# Designing an antibody Fv against translation machinery-associated protein 22

Target, translation machinery-associated protein 22 from Rhizopus (possibly one domain): MVKDKSAKLEAKLEREIKKKMASRVIIKRNERNKRKCVTSIYGLDIFGVDLKKAAKMFANRFACGSSVAKNNQGQDEIVVQGDFSDELYQLILSNWPNVPEENIDKIEEKKKKKSES

Starting Fv, with each chain numbered sequentially: VH: EVQLVESGGGLVQPGGSLRLSCVASGLTLEYYTMSWVRQAPGKGLEWVSAITGGRGTPYYSDSVKGRFTISRDSSMNTLYLQMDSLRVEDTAVYFCARSAPFFGGFGGAGGPAFDYWGQGTLVTVSS VL: QSVVTQPPSVSAAPGQKVTISCSGGSFSDDFYDASWYQQLPGTAPKLLIYDNNKRPSGIPDRFSGSKSGTSATLDITGLQTGDEADYYCGTGGGSPATAVFGGGTKLTVL

Backbone model:
């Protein structure tokens, strides 16, 4: 009976791991203004990453603004001032080995090529 | 019910090779970062090698890099350490250890914490 | 900087408190968290503390941990003779999936 409870706790843990392993870390490059680029990272906290520690590391590494913010859906993300998608991808893999490479997506949000008034 | 059982230790001469195994039960080995940690007689703990969960990326301490190879077989739920070019200073008890999952458990983003350990297997490198 | 330092030994009487500290290496960086292990004679290490101050299930609350500034500490209160063991701190090793341990502290309960 006691051994059965321990096994059930481990089985529950592995079901949660499996569920979370289907989650995505999304690194999104966004050209907000004509000369400004922002890189956001969503989903690191799903893999157990402390977002404030991560944002501080990114700020120090890139000598830039980096902070935790809410996205349009009210979810936490890290916002890095600058164009750092490739660097962030590599830094995540080097510092959080339990974030699987196959779960990290890099995407880009481009401005359309049109004259604007 | 979680168990890690090491085997494959023994006496070997310098320059020889040895393969250690760690059979896991009560856990799906590929979900975790698994490590080898060694302890020379009368000495402290020394981290040797790890293989990450998921894709299985190997990492090595500087003292064993190029001589040891960590691997796993998910179908047998078994972790391996191939030790080549063994030296007297490799003499130690070798433990396999599980890092706690990085979400929903213990162990953290700030480094591994080892929540389950095997009993160890003794490797003696002596002429 | 790369070496994690802890005292080689500590002692106290039954019922007393001891504090074991670890410093150096990765402990100087807020990013890295501390873990603590108890190793009874002839046995494998056992996790006492993870994420600086958290206890796994089954570890009594007379074991507590903290990390502040450049060091981590393990406090053991209400010392018992069964607490005689070697105690190790651990943290990340600066590279992915890597770890480093302190040299160990032998606790004697007199």
């Amino acid at each position: 009976m006691v051994k059965d409870k321990s096994a059930k706790l481990e089985a529950k843990l592995e079901r949660e791991i499996k569920k979370k392993m289907a989650s995505r870390v999304i690194i999104k490059r966004n050209e907000r203004n004509k000369r400004k680029c922002v890189t956001s990272i969503y989903g690191l906290d799903i893999f157990g990453v402390d977002l404030k520690k991560a944002a501080k590391m990114f700020a120090n590494r890139f000598a830039c603004g980096s902070s935790v913010a809410k996205n349009n859906q009210g979810q936490d993300e890290i916002v890095v001032q600058g164009d750092f998608s490739d660097e962030l991808y590599q830094l995540i893999l080097s510092n959080w080995p339990n974030v699987p490479e196959e779960n990290i997506d890099k995407i880009e949000e481009k401005k359309k090529k049109k004259s604007e008034s | 019910e979680v168990q890690l059982v090491e085997s494959g230790g023994g006496l070997v001469q310098p320059g020889g090779s040895l393969r250690l195994s760690c059979v896991a039960s009560g856990l799906t080995l590929e979900y975790y970062t698994m490590s080898w940690v060694r302890q020379a007689p009368g000495k402290g703990l020394e981290w040797v090698s790890a293989i990450t969960g998921g894709r299985g990326t190997p990492y090595y301490s500087d003292s064993v890099k190029g001589r040891f190879t960590i691997s796993r077989d998910s179908s047998m739920n078994t972790l391996y350490l191939q030790m080549d070019s063994l030296r007297v200073e490799d003499t130690a008890v070798y433990f396999c250890a599980r890092s706690a999952p990085f979400f929903g458990g213990f162990g953290g983003a700030g480094g591994p914490a080892f929540d389950y350990w095997g009993q160890g297997t003794l490797v003696t490198v002596s002429s | 900087q790369s070496v994690v330092t802890q005292p080689p030994s500590v002692s106290a009487a039954p019922g007393q408190k001891v504090t074991i500290s670890c410093s150096g290496g990765s402990f100087s960086d807020d990013f890295y968290d501390a873990s603590w292990y108890q190793q009874l004679p002839g046995t494998a290490p056992k996790l006492l503390i993870y994420d600086n101050n958290k206890r796994p299930s089954g570890i009594p609350d007379r074991f507590s941990g903290s990390k502040s500034g450049t060091s981590a500490t393990l406090d053991i209160t209400g010392l018992q003779t069964g607490d005689e063991a070697d105690y190790y701190c651990g943290t990340g090793g600066g590279s992915p999936a890597t770890a480093v341990f302190g040299g160990g502290t032998k606790l004697t309960v007199l």

All structures and outcomes here come from computer prediction, and none has been checked by experiment.

## The heavy-chain loops

Problem: Heavy-chain Gly53 and Thr57, in CDR-H2, make no steady target contact. What do G53P and T57I do?

Solution: The design is superior to the start by the score and becomes the current lead. Pro53 packs against target Asn98, and Ile57 against Leu93 and Glu101. Both add nonpolar contact, and proline may stiffen the loop, but neither is tested alone.

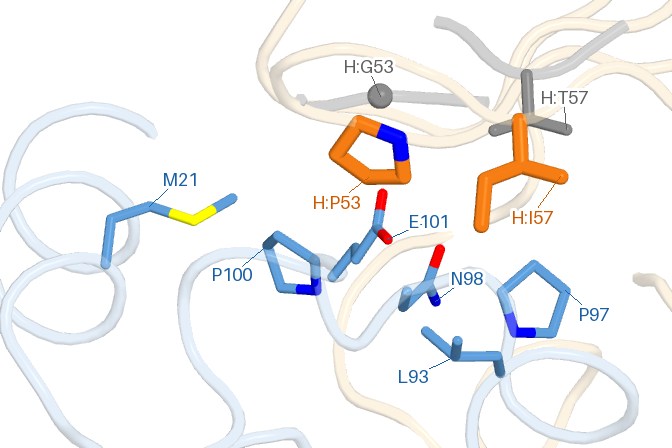
Heavy-chain G53P and T57I near target Leu93, Asn98 and Glu101, with old side chains gray, new ones orange and target residues blue. Each close-up shows one of several predicted models, with close polar atoms joined by dashes; a bond that most other predictions lack is treated as absent in the text.

Problem: Heavy-chain Tyr31 rests on target Glu14 and Ile17, while heavy-chain Phe106 grazes Trp96. How do Y31H and F106Q fare?

Solution: By the model, binding is less likely. His31 hydrogen-bonds to Glu14 and touches Ile17, Lys18 and Met21, and Gln106 forms a backbone hydrogen bond with Trp96. However, heavy-chain Ile57 leaves target Leu93 and Phe102 leaves Phe47, hydrophobic losses that may outweigh the gains.

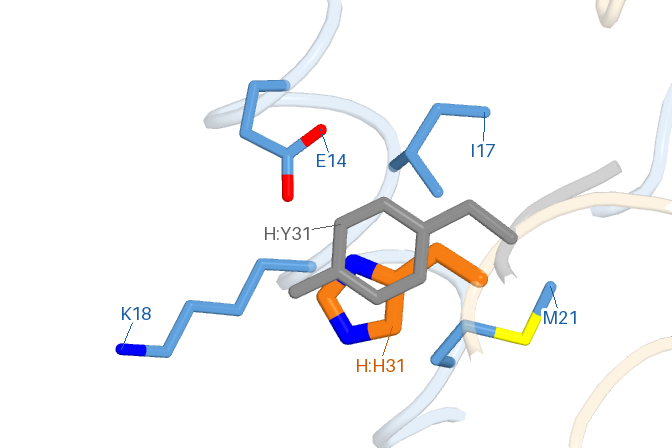
Heavy-chain Y31H beside target Glu14, Ile17, Lys18 and Met21.

Problem: Heavy-chain Arg55 meets target Glu102 through packing and a backbone hydrogen bond, and heavy-chain Gly107 brushes Val49, Trp96 and Asn98. What follows from R55G and G107F?

Solution: The score rates this design inferior. Gly55 keeps only the backbone bond. Phe107 reaches target Asn98, but heavy-chain Phe102 loses Ile17 and Phe47, so the added bulk may disturb CDR-H3.

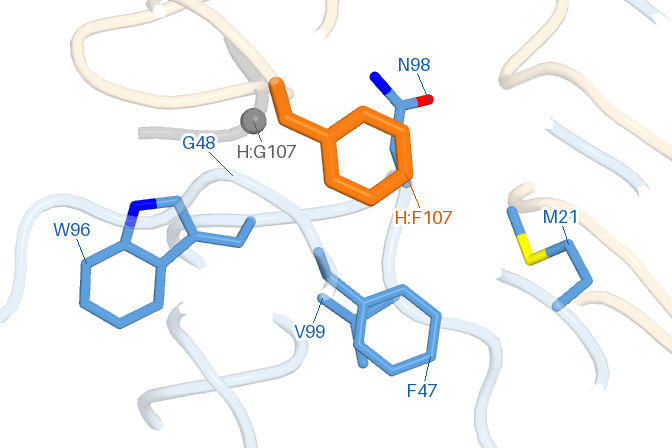
Heavy-chain G107F near target Phe47, Trp96 and Asn98.

Problem: In the heavy chain, Arg55 contacts target Glu102, Arg98 forms a salt bridge with Glu10, and Ala109 sits against Asn95 and Trp96. What about R55E, R98H and A109L together?

Solution: The model makes binding far less likely and finds no reliable pose. Plausibly, Glu55 repels the target's glutamate, histidine cannot maintain the salt bridge, or leucine crowds Trp96.

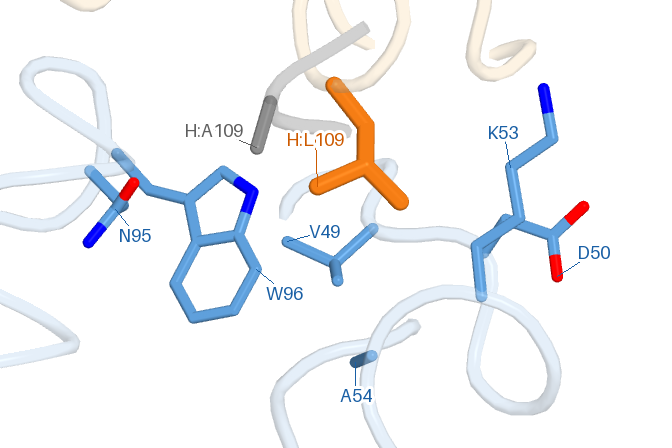
Heavy-chain A109L near target Lys53, Asn95 and Trp96.

Problem: Heavy-chain Gly107 and Gly108 skim the target around Val49 and Trp96. How do G107D and G108P compare with the current lead?

Solution: They are inferior by the score. Neither new residue holds a target contact, and heavy-chain Phe102 comes off Ile17. CDR-H3 may need backbone shapes that glycine adopts most easily.

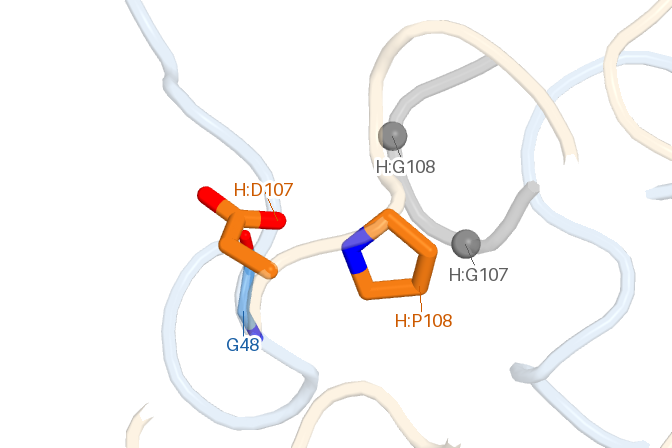
Heavy-chain G107D and G108P near target Gly48, with the old binder laid onto the new pose.

## The light-chain loops and their heavy-chain partners

Problem: Heavy-chain Tyr31 covers target Glu14 and Ile17, and light-chain Ala97 shares a backbone-to-backbone hydrogen bond with Ser94. What happens with Y31D and A97P?

Solution: Binding becomes much less likely by the model, which cannot place the antibody with confidence. Aspartate would bring negative charge beside Glu14, and proline lacks the backbone NH that the Ser94 bond may require.

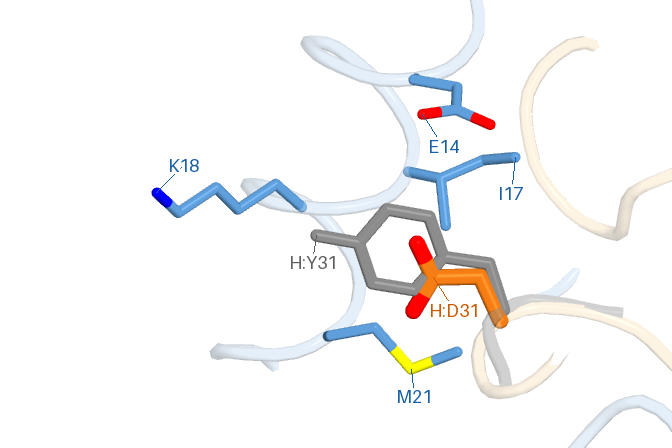
Heavy-chain Y31D, laid onto the earlier pose, beside target Glu14 and Ile17.

Problem: Heavy-chain Thr28 uses side-chain and backbone hydrogen bonds to hold target Glu14, and light-chain Pro96 touches Ser94. What is the effect of T28Y and P96T?

Solution: The result is inferior by the score. Thr96 packs on target Asn95 and hydrogen-bonds to its backbone, but Tyr28 hardly meets Glu14. Threonine's short reach probably suits that glutamate better.

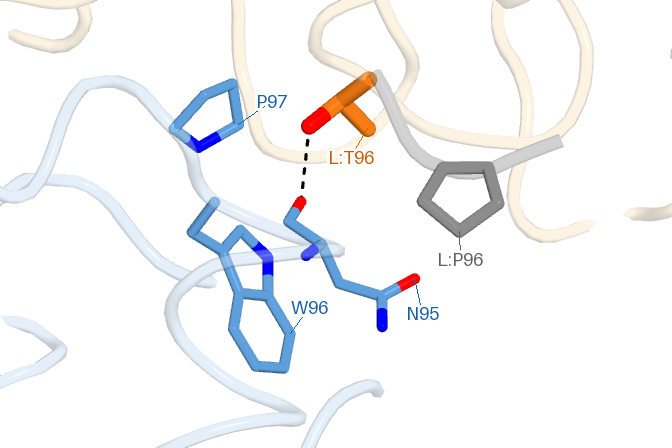
Light-chain P96T near target Asn95, Trp96 and Pro97, with the old binder laid onto the new pose.

Problem: Heavy-chain Pro101 lies on target Leu13 and Ile17, and heavy-chain Phe102 on Ile17, Lys20 and Phe47. Light-chain Asp30 forms a salt bridge with Lys56. What do P101G, F102S and D30E yield?

Solution: This design is less likely to bind, by the model. Glu30 preserves the salt bridge, but Gly101 only grazes target Asn98 and Ser102 has no steady partner. Uncovering the target's hydrophobic patch is the likely cost.

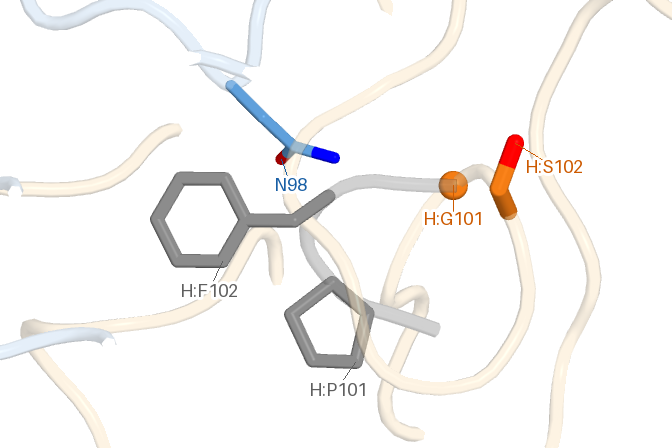
Heavy-chain P101G and F102S near target Asn98, with the old binder laid onto the new pose.

Problem: Heavy-chain Tyr32 hydrogen-bonds to target Glu14 and packs against it and Ile17. Light-chain Pro96 rests on Ser94. Where do Y32F and P96V stand?

Solution: By the score, they are inferior to the current lead. Phe32 keeps the packing and adds target Leu13, but has no hydroxyl for Glu14, while Val96 scarcely reaches Ser94. The missing hydrogen bond may matter, as may losing proline's constraint on CDR-L3.

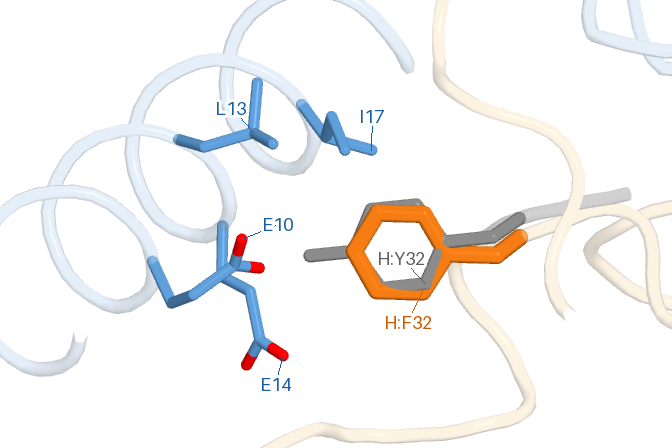
Heavy-chain Y32F beside target Leu13, Glu14 and Ile17.

Problem: Heavy-chain Leu27 lightly touches target Glu14, and light-chain Asp33 forms a salt bridge with Lys53. What comes of L27D and D33S?

Solution: The design is far inferior by the score, with no dependable pose. Serine gives up the charge pairing with Lys53, while Asp27 could repel Glu14 or unsettle CDR-H1.

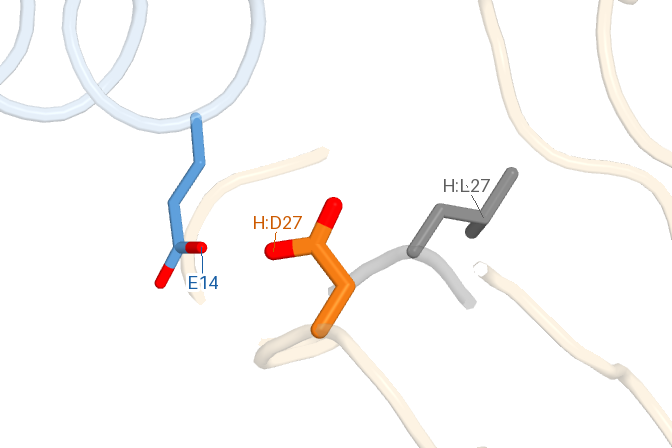
Heavy-chain L27D near target Glu14.

Problem: Heavy-chain Tyr32 engages target Glu14 and Ile17, and light-chain Ala97 bonds to the backbone of Ser94. How does the model judge Y32N and A97E?

Solution: It finds binding far less likely and settles on no trustworthy pose. Asparagine probably replaces neither tyrosine's reach nor its ring, and glutamate may be too large or polar beside Ser94.

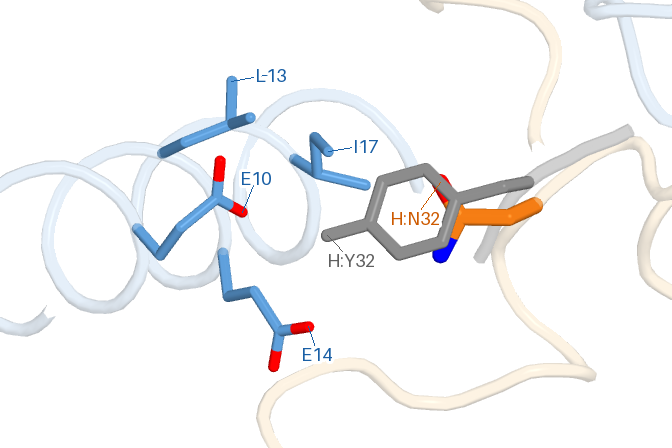
Heavy-chain Y32N, laid onto the earlier pose, beside target Glu14 and Ile17.

## CDR-H1 and the surrounding loops

Problem: Heavy-chain Glu30 and Pro58 and light-chain Pro56 all lack steady target contacts. What do heavy-chain E30P and P58T do together with light-chain P56A?

Solution: The score rates the design superior, making it the current lead. Pro30 just brushes target Met21, and the other new residues stay clear. Heavy-chain Tyr31 now also packs on Lys18 and Met21, and Phe106 on Ala54. The effect seems indirect, perhaps through proline shaping CDR-H1, though no change is isolated.

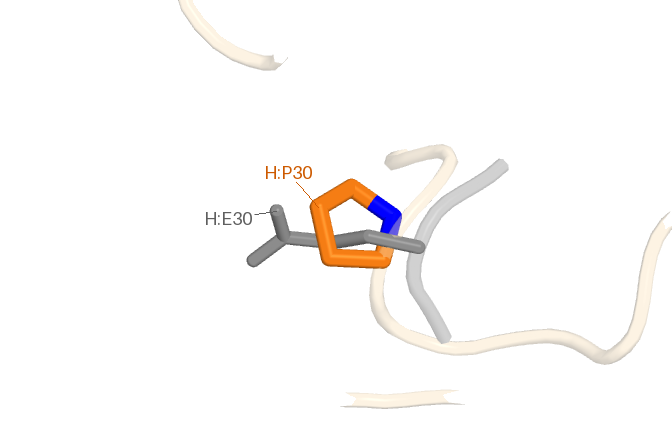
Heavy-chain E30P, with no target residue close enough to be drawn.

Problem: Heavy-chain Tyr31 now spans target Glu14, Ile17, Lys18 and Met21, while heavy-chain Ala109 sits against Asn95 and Trp96. What results from Y31K and A109Y?

Solution: Modelled binding is much less likely, and no convincing pose emerges. Lysine removes the ring and puts positive charge near Lys18. Tyrosine at 109, like leucine earlier, may simply be too big.

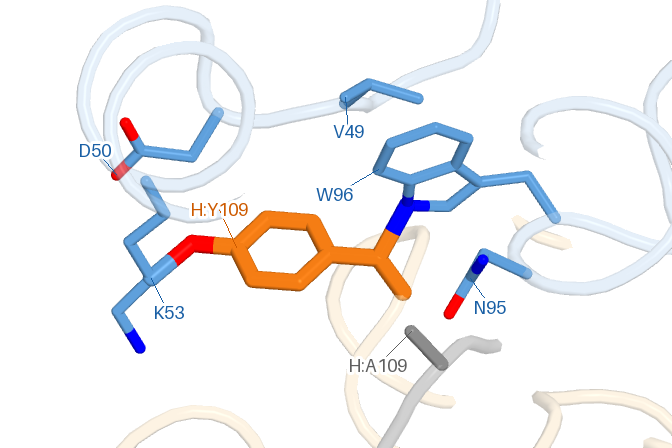
Heavy-chain A109Y near target Lys53, Asn95 and Trp96.

Problem: Heavy-chain Thr33 hydrogen-bonds to target Asn98, and light-chain Ala99 has no steady contact. How do T33E and A99V perform?

Solution: This design is more likely to bind, by the model, and becomes the current lead. Glu33 keeps the Asn98 bond, and Val99 stays off the target. In the heavy chain, Tyr32 gains target Leu13, Tyr59 gains Pro97, and Arg55 trades its backbone bond to Glu102 for a salt bridge, while Phe106 loses Lys53 and Ala54. The changed residues' own contacts do not explain the outcome.

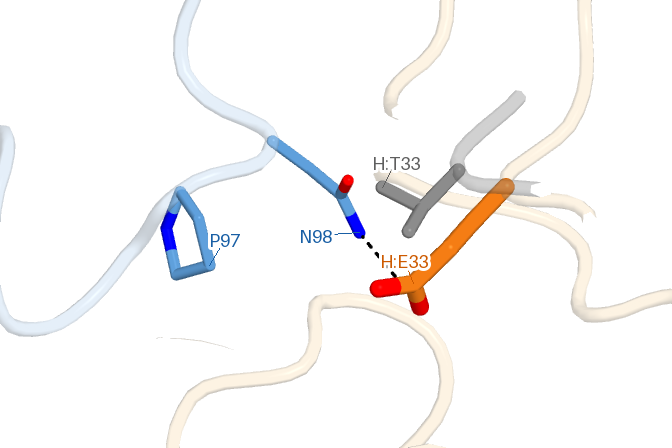
Heavy-chain T33E beside target Pro97 and Asn98.

## The whole interface

That design is the best overall, carrying heavy-chain E30P, T33E, G53P, T57I and P58T and light-chain P56A and A99V. By the score it is far superior to the start, and its predicted interface is moderately confident.

Final sequence: VH: EVQLVESGGGLVQPGGSLRLSCVASGLTLPYYEMSWVRQAPGKGLEWVSAITPGRGITYYSDSVKGRFTISRDSSMNTLYLQMDSLRVEDTAVYFCARSAPFFGGFGGAGGPAFDYWGQGTLVTVSS VL: QSVVTQPPSVSAAPGQKVTISCSGGSFSDDFYDASWYQQLPGTAPKLLIYDNNKRASGIPDRFSGSKSGTSATLDITGLQTGDEADYYCGTGGGSPATVVFGGGTKLTVL

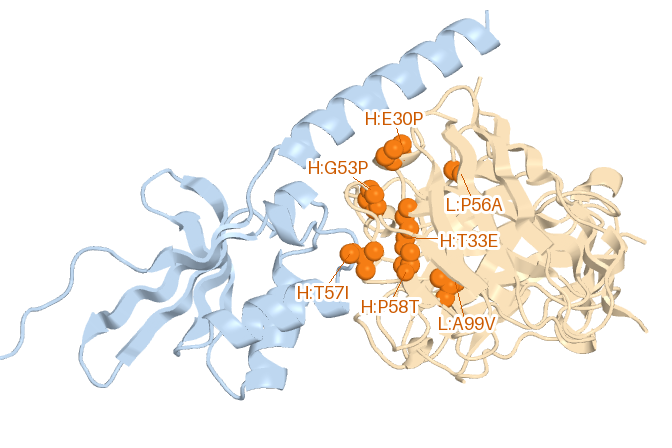
The final complex, with the target pale blue, the binder pale orange and side chains that differ from the start as orange spheres.

Because the changes come in groups, preferences at single positions are inferences. Along the target helix from Glu10 to Met21, the predictions favor heavy-chain Thr28 and Tyr32 as hydrogen-bond partners for Glu14. They also favor the rings of heavy-chain Tyr31, Pro101, Phe102 and Phe103 around Ile17, with Phe102 extending to Phe47.

Near target Ser94 to Asn98, they favor compact residues at heavy-chain Pro53 and Ala109 and light-chain Pro96 and Ala97, plus a hydrogen-bond partner for Asn98 at heavy-chain 33. Charges should be complementary: heavy-chain Arg98 for target Glu10, heavy-chain Arg55 for Glu101 and Glu102, and light-chain Asp30 and Asp33 for Lys56 and Lys53.

The predictions disfavor acidic residues near target Glu14, broken salt bridges, bulk at heavy-chain 109, and replacing the glycines at heavy-chain 107 and 108. Every design they prefer keeps the established side-chain interactions of the changed positions or starts from positions with no steady contact.